Mutations in a minibinder designed against Halomonadaceae glutathione peroxidase

The target was a glutathione peroxidase from Halomonadaceae.

Target sequence: MKKIVATILVLAANSAWACPGYLDQTYRQLHSRDSINLCEAYEGQPMLVVNTASQCGFRGQFGELEELYQTYQDRGLAVVGFASDDFNQEADTEKEAADVCRVNYGVSFTMIAPTPVTGDNANPLFSMIRSQGEGPEWNFYKYVLNPEGALTASFPSRVAPSDEELVDAVESVLKQ

Starting binder sequence: QQDDDDEDELERLLIFLRMIENFLKRFARARGAERERALEEFLEEIEAFRQDIERMRRMRERRRRRRRRRRQ

This is the structural model for those sequences.
């Protein structure tokens, strides 16, 4: 009887490994009253996370991120952009920021309203990234999370979404 | 329209001026390796911005050529 109960508990524990607390967070969407919980939306999916600003010189990467999303969305990749003014390059209003990414660059993946991504006040996801020594030093840092939500790769601004090393990191989390 | 193109050009100029201002503030506060990193990242951002502008110029040129061919 105790061995049967232990077997059941082991199976239940394996099924309960799902969404880490730093993904079980609700964020308001850019230029919207609607919110999204990343765990509820993307549990079990690999994720590419990017901190963004609409008035950054790297803003052309919005278009490249959309191309990557279109390539990999059917294989389960989630792409989530975190707008932030921490590097003093975000638009003055969310409408302006949304116009840049959605209208000018055609972004259809999830964009989060401006939130801290650096320092002790970083939002929970970026606080986790920072705790691993990978916190962003500029706009358009890219972070690859596996289906369990663990950080597997990080890339600085200059590594474009089309760069082989980033594409390879994305491919490595899709094979599961 | 010419007014929309002028506003886009002014917006890009303001982005560039903000990039310079942000770099100068960062560089003034930084020391040692942080100064070198700030300069490197600024140069990388300028190159990315140039590439994005050149891409947009190529797209406008292709549209102008297509409109001219349709009128023939």
């Amino acid at each position: 009887m105790k061995k049967i109960v232990a077997t059941i508990l082991v199976l239940a524990a394996n099924s309960a490994w799902a969404c880490p607390g730093y993904l079980d967070q609700t964020y308001r969407q850019l230029h919207s009253r609607d919110s999204i919980n990343l765990c509820e939306a993307y549990e079990g999916q690999p994720m590419l996370v990017v901190n963004t600003a609409s008035q950054c010189g790297f803003r052309g990467q919005f278009g490249e991120l959309e191309e990557l999303y279109q390539t990999y969305q059917d294989r389960g990749l989630a792409v989530v952009g975190f707008a932030s003014d921490d590097f003093n390059q975000e638009a003055d209003t969310e409408k302006e920021a949304a116009d840049v990414c959605r209208v000018n660059y055609g972004v259809s993946f999830t964009m989060i309203a401006p939130t801290p991504v650096t320092g002790d006040n970083a939002n929970p996801l970026f606080s986790m990234i920072r705790s691993q020594g990978e916190g962003p030093e500029w706009n358009f840092y890219k972070y690859v999370l596996n289906p369990e939500g663990a950080l597997t790769a990080s890339f600085p601004s200059r590594v474009a979404p089309s760069d082989e090393e980033l594409v390879d990191a994305v491919e490595s989390v899709l094979k599961q | 329209q010419q007014d929309d193109d002028d506003e886009d050009e002014l917006e890009r100029l303001l982005i560039f001026l903000r990039m310079i201002e942000n770099f100068l503030k960062r560089f003034a506060r930084a020391r040692g390796a942080e100064r070198e990193r700030a300069l490197e990242e600024f140069l990388e951002e300028i190159e990315a911005f140039r590439q994005d502008i050149e891409r947009m110029r190529r797209m406008r040129e292709r549209r102008r050529r297509r409109r001219r061919r349709r009128r023939q």

All structures and effects on binding described here were computed, and none was measured in a laboratory.

Step 1. M19H+E45T altered both helices of the starting binder. M19, in helix 1, had packed against target G57. E45, in helix 2, had rested on target G57 and F58 and hydrogen-bonded to the G57 backbone, Q89 and W138. There was reason to expect much weaker binding, and the starting design remained the running best. The variant could not be placed reliably on the target. Threonine, short and uncharged, probably could not replace the glutamate's hydrogen bonds, although M19H may also have contributed.

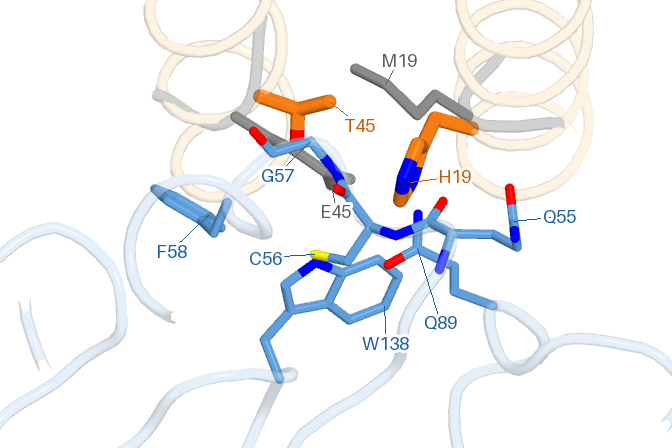
M19H+E45T laid onto the earlier design's pose near target Q55, C56, G57, F58, Q89 and W138, with old side chains gray, new ones orange and target residues blue. The close-ups each come from a single predicted structure, whose polar contacts are dashed; the text follows the consensus of the predictions, so the two can differ.

Step 2. R12N+R63Q replaced an arginine in each binder helix, neither in steady contact with the target. The predicted effect on binding was favorable, and the variant became the running best. N12 only grazed target R59, and Q63 stayed clear. Binder I15 lost its packing against R59, and binder R18 its hydrogen bond to the target N88 backbone. These contacts did not explain the gain, though less positive charge near target R59 may have helped.

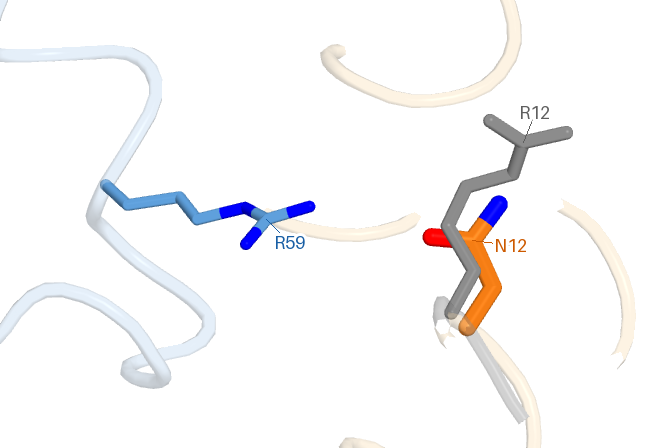
R12N shown with target R59.

Step 3. I15N+M19A changed two hydrophobic residues of helix 1, which had packed against target Q55 and G57, respectively. The modelled grip on the target loosened sharply, and the pair was discarded. No dependable binding arrangement emerged. A polar asparagine and a small alanine probably left too little nonpolar surface to cover this target loop, but their separate effects were unknown.

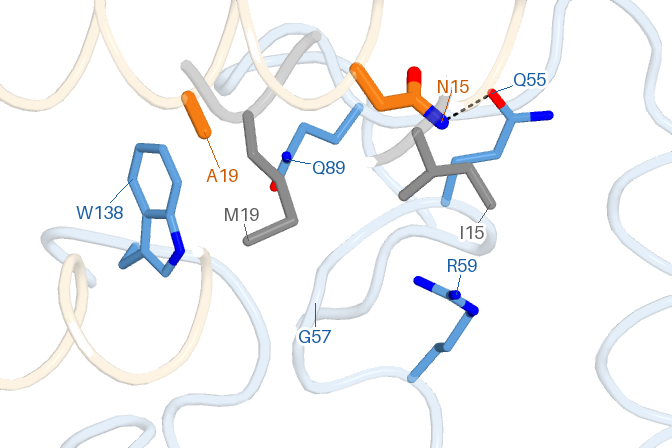
I15N+M19A shown with target Q55, G57, R59, Q89 and W138.

Step 4. R37H replaced a helix 2 arginine that had formed a salt bridge with target E137. Carrying it, the binder was predicted to bind about as well as the running best, which kept R37. H37 hydrogen-bonded to the same glutamate. Because histidine is mostly uncharged at neutral pH, this suggested that a polar partner for E137 could serve as well as a full positive charge.

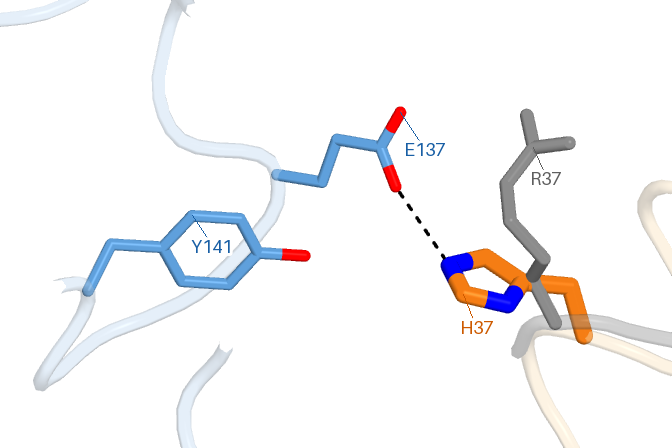
R37H shown with target E137 and Y141.

Step 5. I15H+E45D changed the binder isoleucine lying against target Q55 and the binder glutamate bonded to target G57, Q89 and W138. The computed verdict was a large loss of binding, and neither mutation was kept. The variant's position on the target was uncertain. Aspartate retained the charge with less reach, while histidine put a polar ring at a packing site. Either could have been responsible.

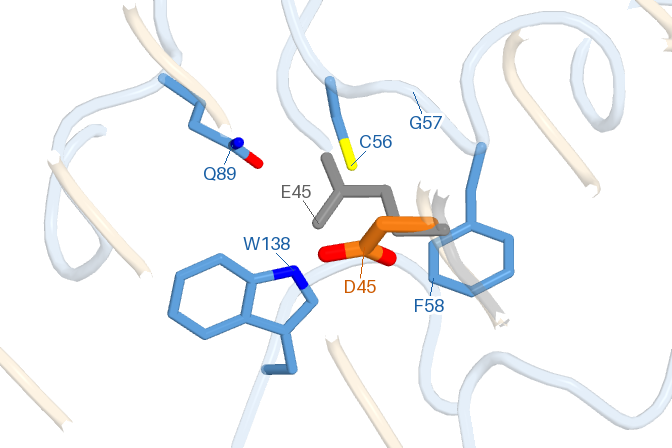
E45D laid onto the earlier design's pose beside target C56, G57, F58, Q89 and W138.

Step 6. D8A+N22V altered helix 1. D8 had no lasting target contact, whereas N22 had packed against target N88 and hydrogen-bonded to its backbone. The pair was expected to strengthen binding and was carried forward in a new running best. A8 remained out of contact. V22 gave up the hydrogen bond but packed against both N88 and target W138. Nonpolar contact with the tryptophan plausibly outweighed that bond, although alanine's preference for helices could also have helped.

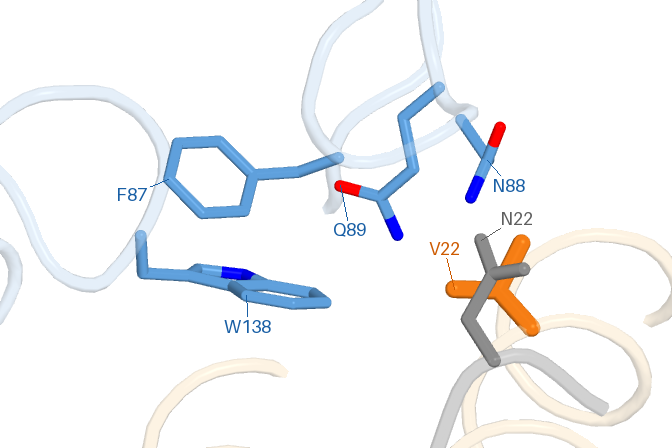
N22V shown with target F87, N88, Q89 and W138.

Step 7. E41M replaced a helix 2 glutamate that had sat close to the like charge of target E137. The mutation was evaluated alone, and the predicted effect on binding was favorable, so M41 joined the running best. The methionine packed against target E137 and W138. It probably both relieved repulsion and supplied a flexible, nonpolar side chain suited to the tryptophan ring.

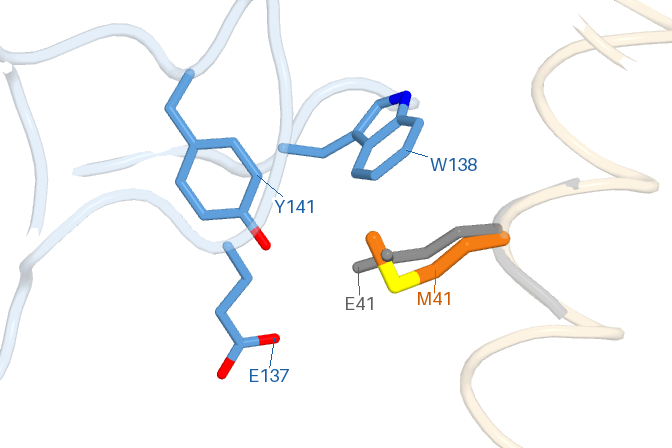
E41M shown with target E137, W138 and Y141.

Step 8. R37N+F49G changed two helix 2 residues. R37 had paired with target E137, and F49 had packed against target G57 and shared a backbone-to-backbone hydrogen bond with it. The predicted grip loosened, and the running best was unchanged. N37 no longer held a target contact, while G49 kept the backbone bond without the packing. Binder R18 lost its bond to the target N88 backbone, which the running best had regained, and binder E44 lost its salt bridge with target R158. Asparagine was probably too short, and glycine may have left a gap or destabilized the helix, but the effects were not separated.

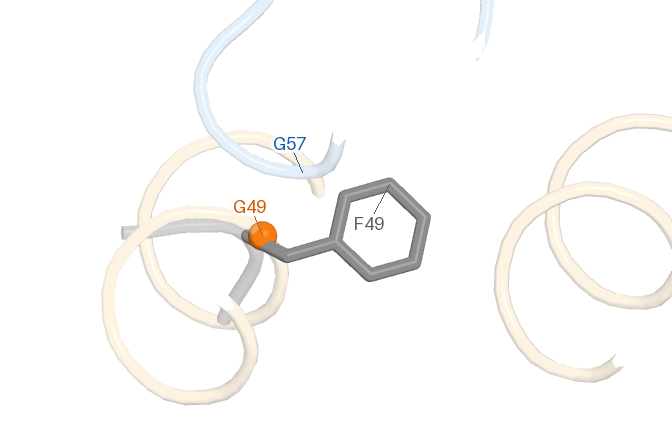
F49G shown with target G57.

Step 9. E45D was tested alone. Binder E45 had packed against target C56, G57 and F58 and hydrogen-bonded to the G57 backbone, Q89 and W138. With this mutation, the design was predicted to be a far weaker binder than the running best, and E45 was retained. D45 still bonded to G57 and Q89 but lost the W138 bond and the packing. Binder E44 came to rest on F58 and lost its salt bridge with target R158. The site apparently needed glutamate's full length as well as its charge, consistent with the losses in steps 1 and 5.

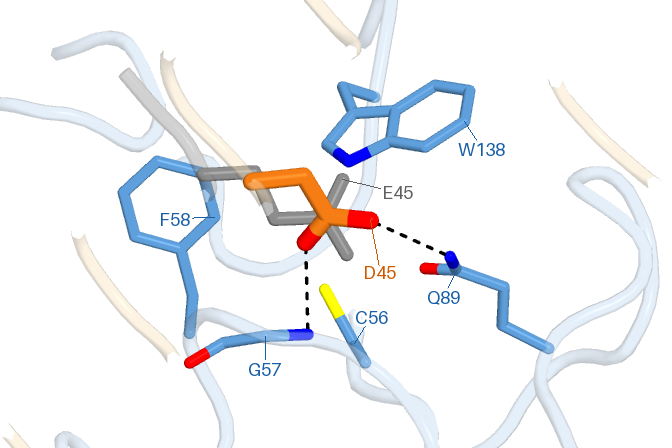
E45D shown with target C56, G57, F58, Q89 and W138.

Step 10. E44D shortened the neighboring binder glutamate, which had packed against target R158 and formed a salt bridge with it. The computed verdict on binding was neutral, and E44 stayed. D44 kept the packing without the salt bridge. That ion pair therefore seemed to add little, and its loss was unlikely to explain step 8 or 9.

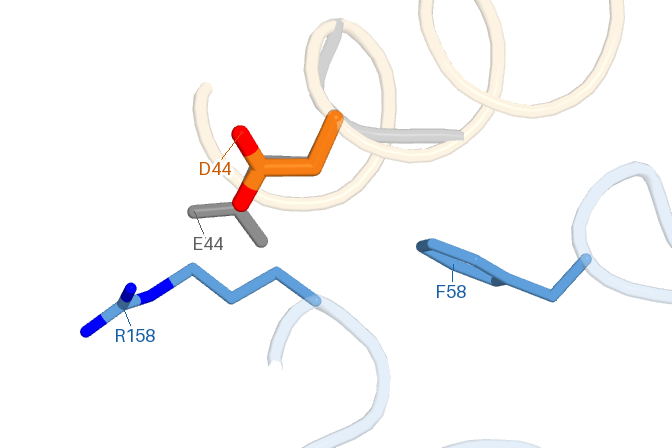
E44D shown with target F58 and R158.

Step 11. A48G+D52L altered successive turns of helix 2. A48 had packed against target F58, while D52 had lain against target G60 and Y105 and hydrogen-bonded to Y105. The prediction pointed to much weaker binding, and the pair was dropped. The binder shifted, leaving both new residues in only faint contact. Binder N12 bonded to target R59, and binder E47 packed against F58 and target R158, but helix 1 lost contacts from E11, R18 and M19. Glycine lacked alanine's methyl group and leucine could not bond to the tyrosine hydroxyl, so either may have unseated the helix.

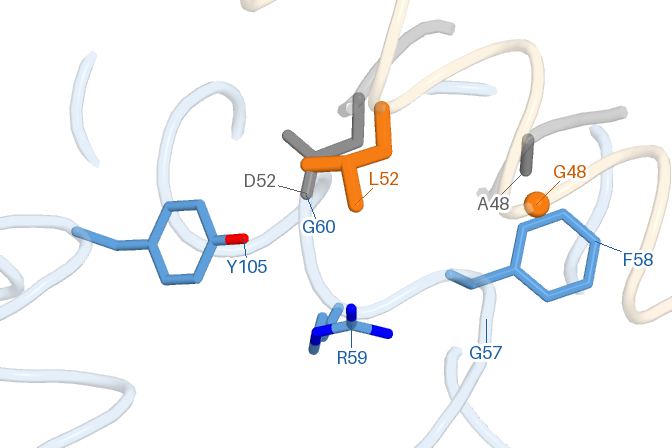
A48G+D52L shown with target G57, F58, R59, G60 and Y105.

Step 12. V22P replaced the helix 1 valine that had packed against target N88 and W138. Its effect on binding was predicted to be unfavorable, and V22 was kept. P22 retained only the W138 contact, and binder M19 came away from target G57. Binder R18 gained packing on target Q55, a hydrogen bond to the E90 backbone and a salt bridge with D92, evidently without compensating. Proline, which lacks a backbone NH, probably distorted the helix.

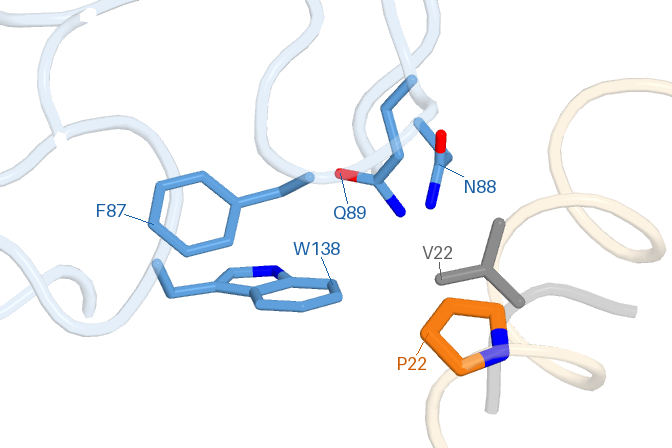
V22P shown with target F87, N88, Q89 and W138.

Step 13. A48V enlarged the binder alanine resting on target F58. The modelled grip loosened, and the mutation was not adopted. V48 still packed against F58, but binder F49 lost its backbone bond with target G57, and binder D52 lost its packing on target G60 and its bond to Y105. The branched side chain probably held helix 2 slightly away from the target.

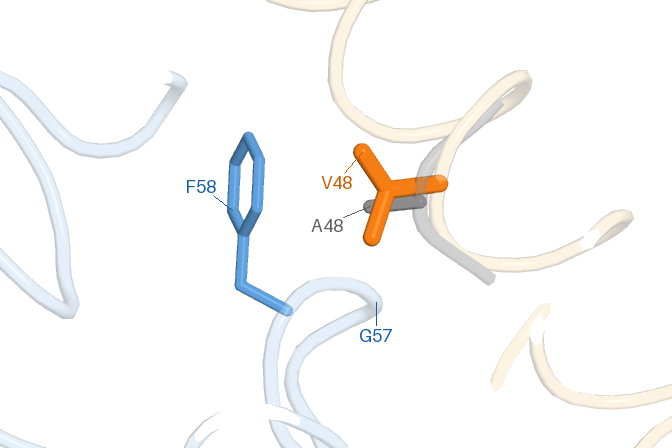
A48V shown with target G57 and F58.

Step 14. M56Q+R65A changed residues farther along helix 2. M56 had just brushed target N104, and R65 had no persistent target contact. With both mutations, predicted binding was about the same as for the running best, and neither was carried forward. Q56 lightly touched target Y105, while A65 stayed out of contact. Both positions were probably too peripheral to matter much.

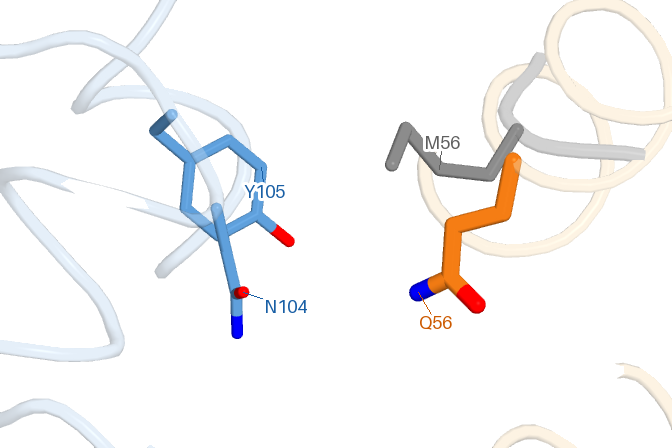
M56Q shown with target N104 and Y105.

Step 15. F49Y+D52E modified the binder phenylalanine on target G57 and the binder aspartate on target G60 and Y105. The computed verdict was no clear change in binding, and the running best stood. Y49 kept both the packing and the backbone bond with G57, and E52 kept its packing and the hydrogen bond to Y105. Preserving an aromatic ring and a carboxylate appeared sufficient, and position 52, unlike 45, accommodated either acid.

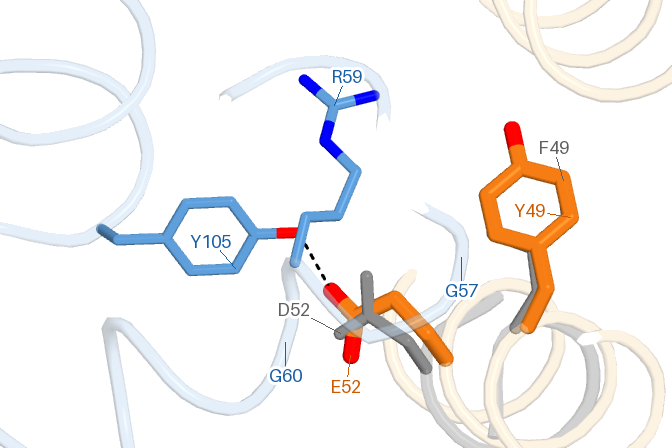
F49Y+D52E shown with target G57, R59, G60 and Y105.

Step 16. I15E+D52W changed one residue in each helix. I15 had by then packed against both target Q55 and R59, and D52 had contacted target G60 and bonded to Y105. Far weaker binding was expected, and the pair was rejected. No reliable complex was obtained. Glutamate put a charge at a packing site, and tryptophan may have crowded G60 while removing the carboxylate, but neither cause was isolated.

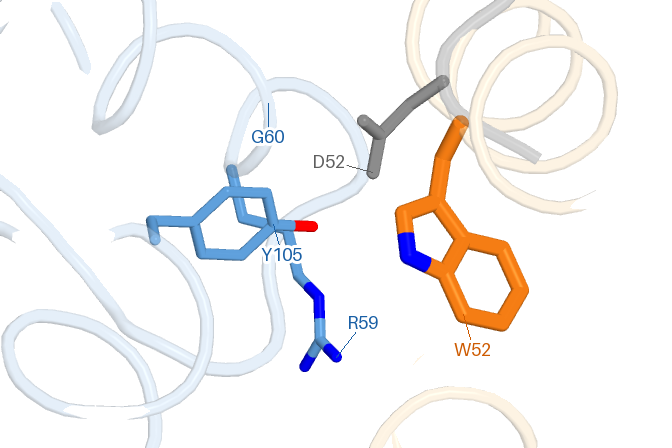
D52W laid onto the earlier design's pose near target R59, G60 and Y105.

The best design overall was that of step 7, carrying D8A+R12N+N22V+E41M+R63Q. It was predicted to bind far better than the starting design, and its interface was modelled with confidence.

Final binder sequence: QQDDDDEAELENLLIFLRMIEVFLKRFARARGAERERALEMFLEEIEAFRQDIERMRRMRERQRRRRRRRRQ

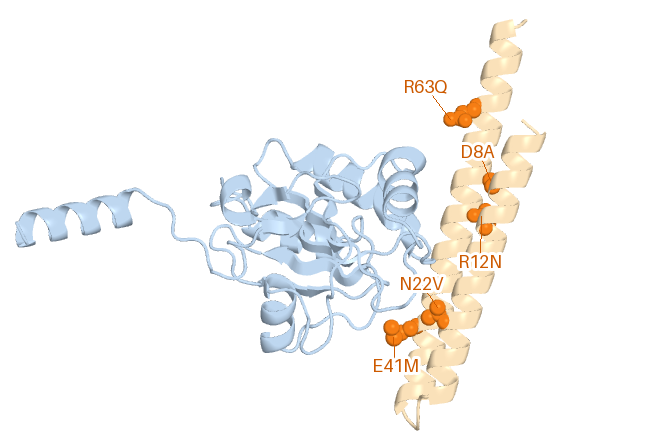
The final complex, with the target pale blue, the binder pale orange and the side chains that differ from the start shown as orange spheres.

The predictions favored a binder fitted closely to target residues 55–60 and W138. Binder position 45 needed a glutamate, long enough to bond with the target G57 backbone, Q89 and W138. Alanine at 48 suited the tight approach to target F58. An aromatic residue at 49 covered target G57, and either acid at 52 bonded to target Y105. Around target W138, nonpolar side chains were favored, namely methionine at 41 and, on the evidence of a paired mutation, valine at 22. Hydrophobic I15 and M19 also appeared worth keeping, although they were only changed in pairs. At the edges, arginine or histidine at 37 suited target E137, and the salt bridge from binder E44 to target R158 seemed dispensable.

The predictions argued against a shorter side chain at binder position 45, a branched one at 48, proline at 22 and a negative charge at 41. Less directly, they disfavored polar residues at 15, glycine at 48 or 49, and large hydrophobic residues at 52.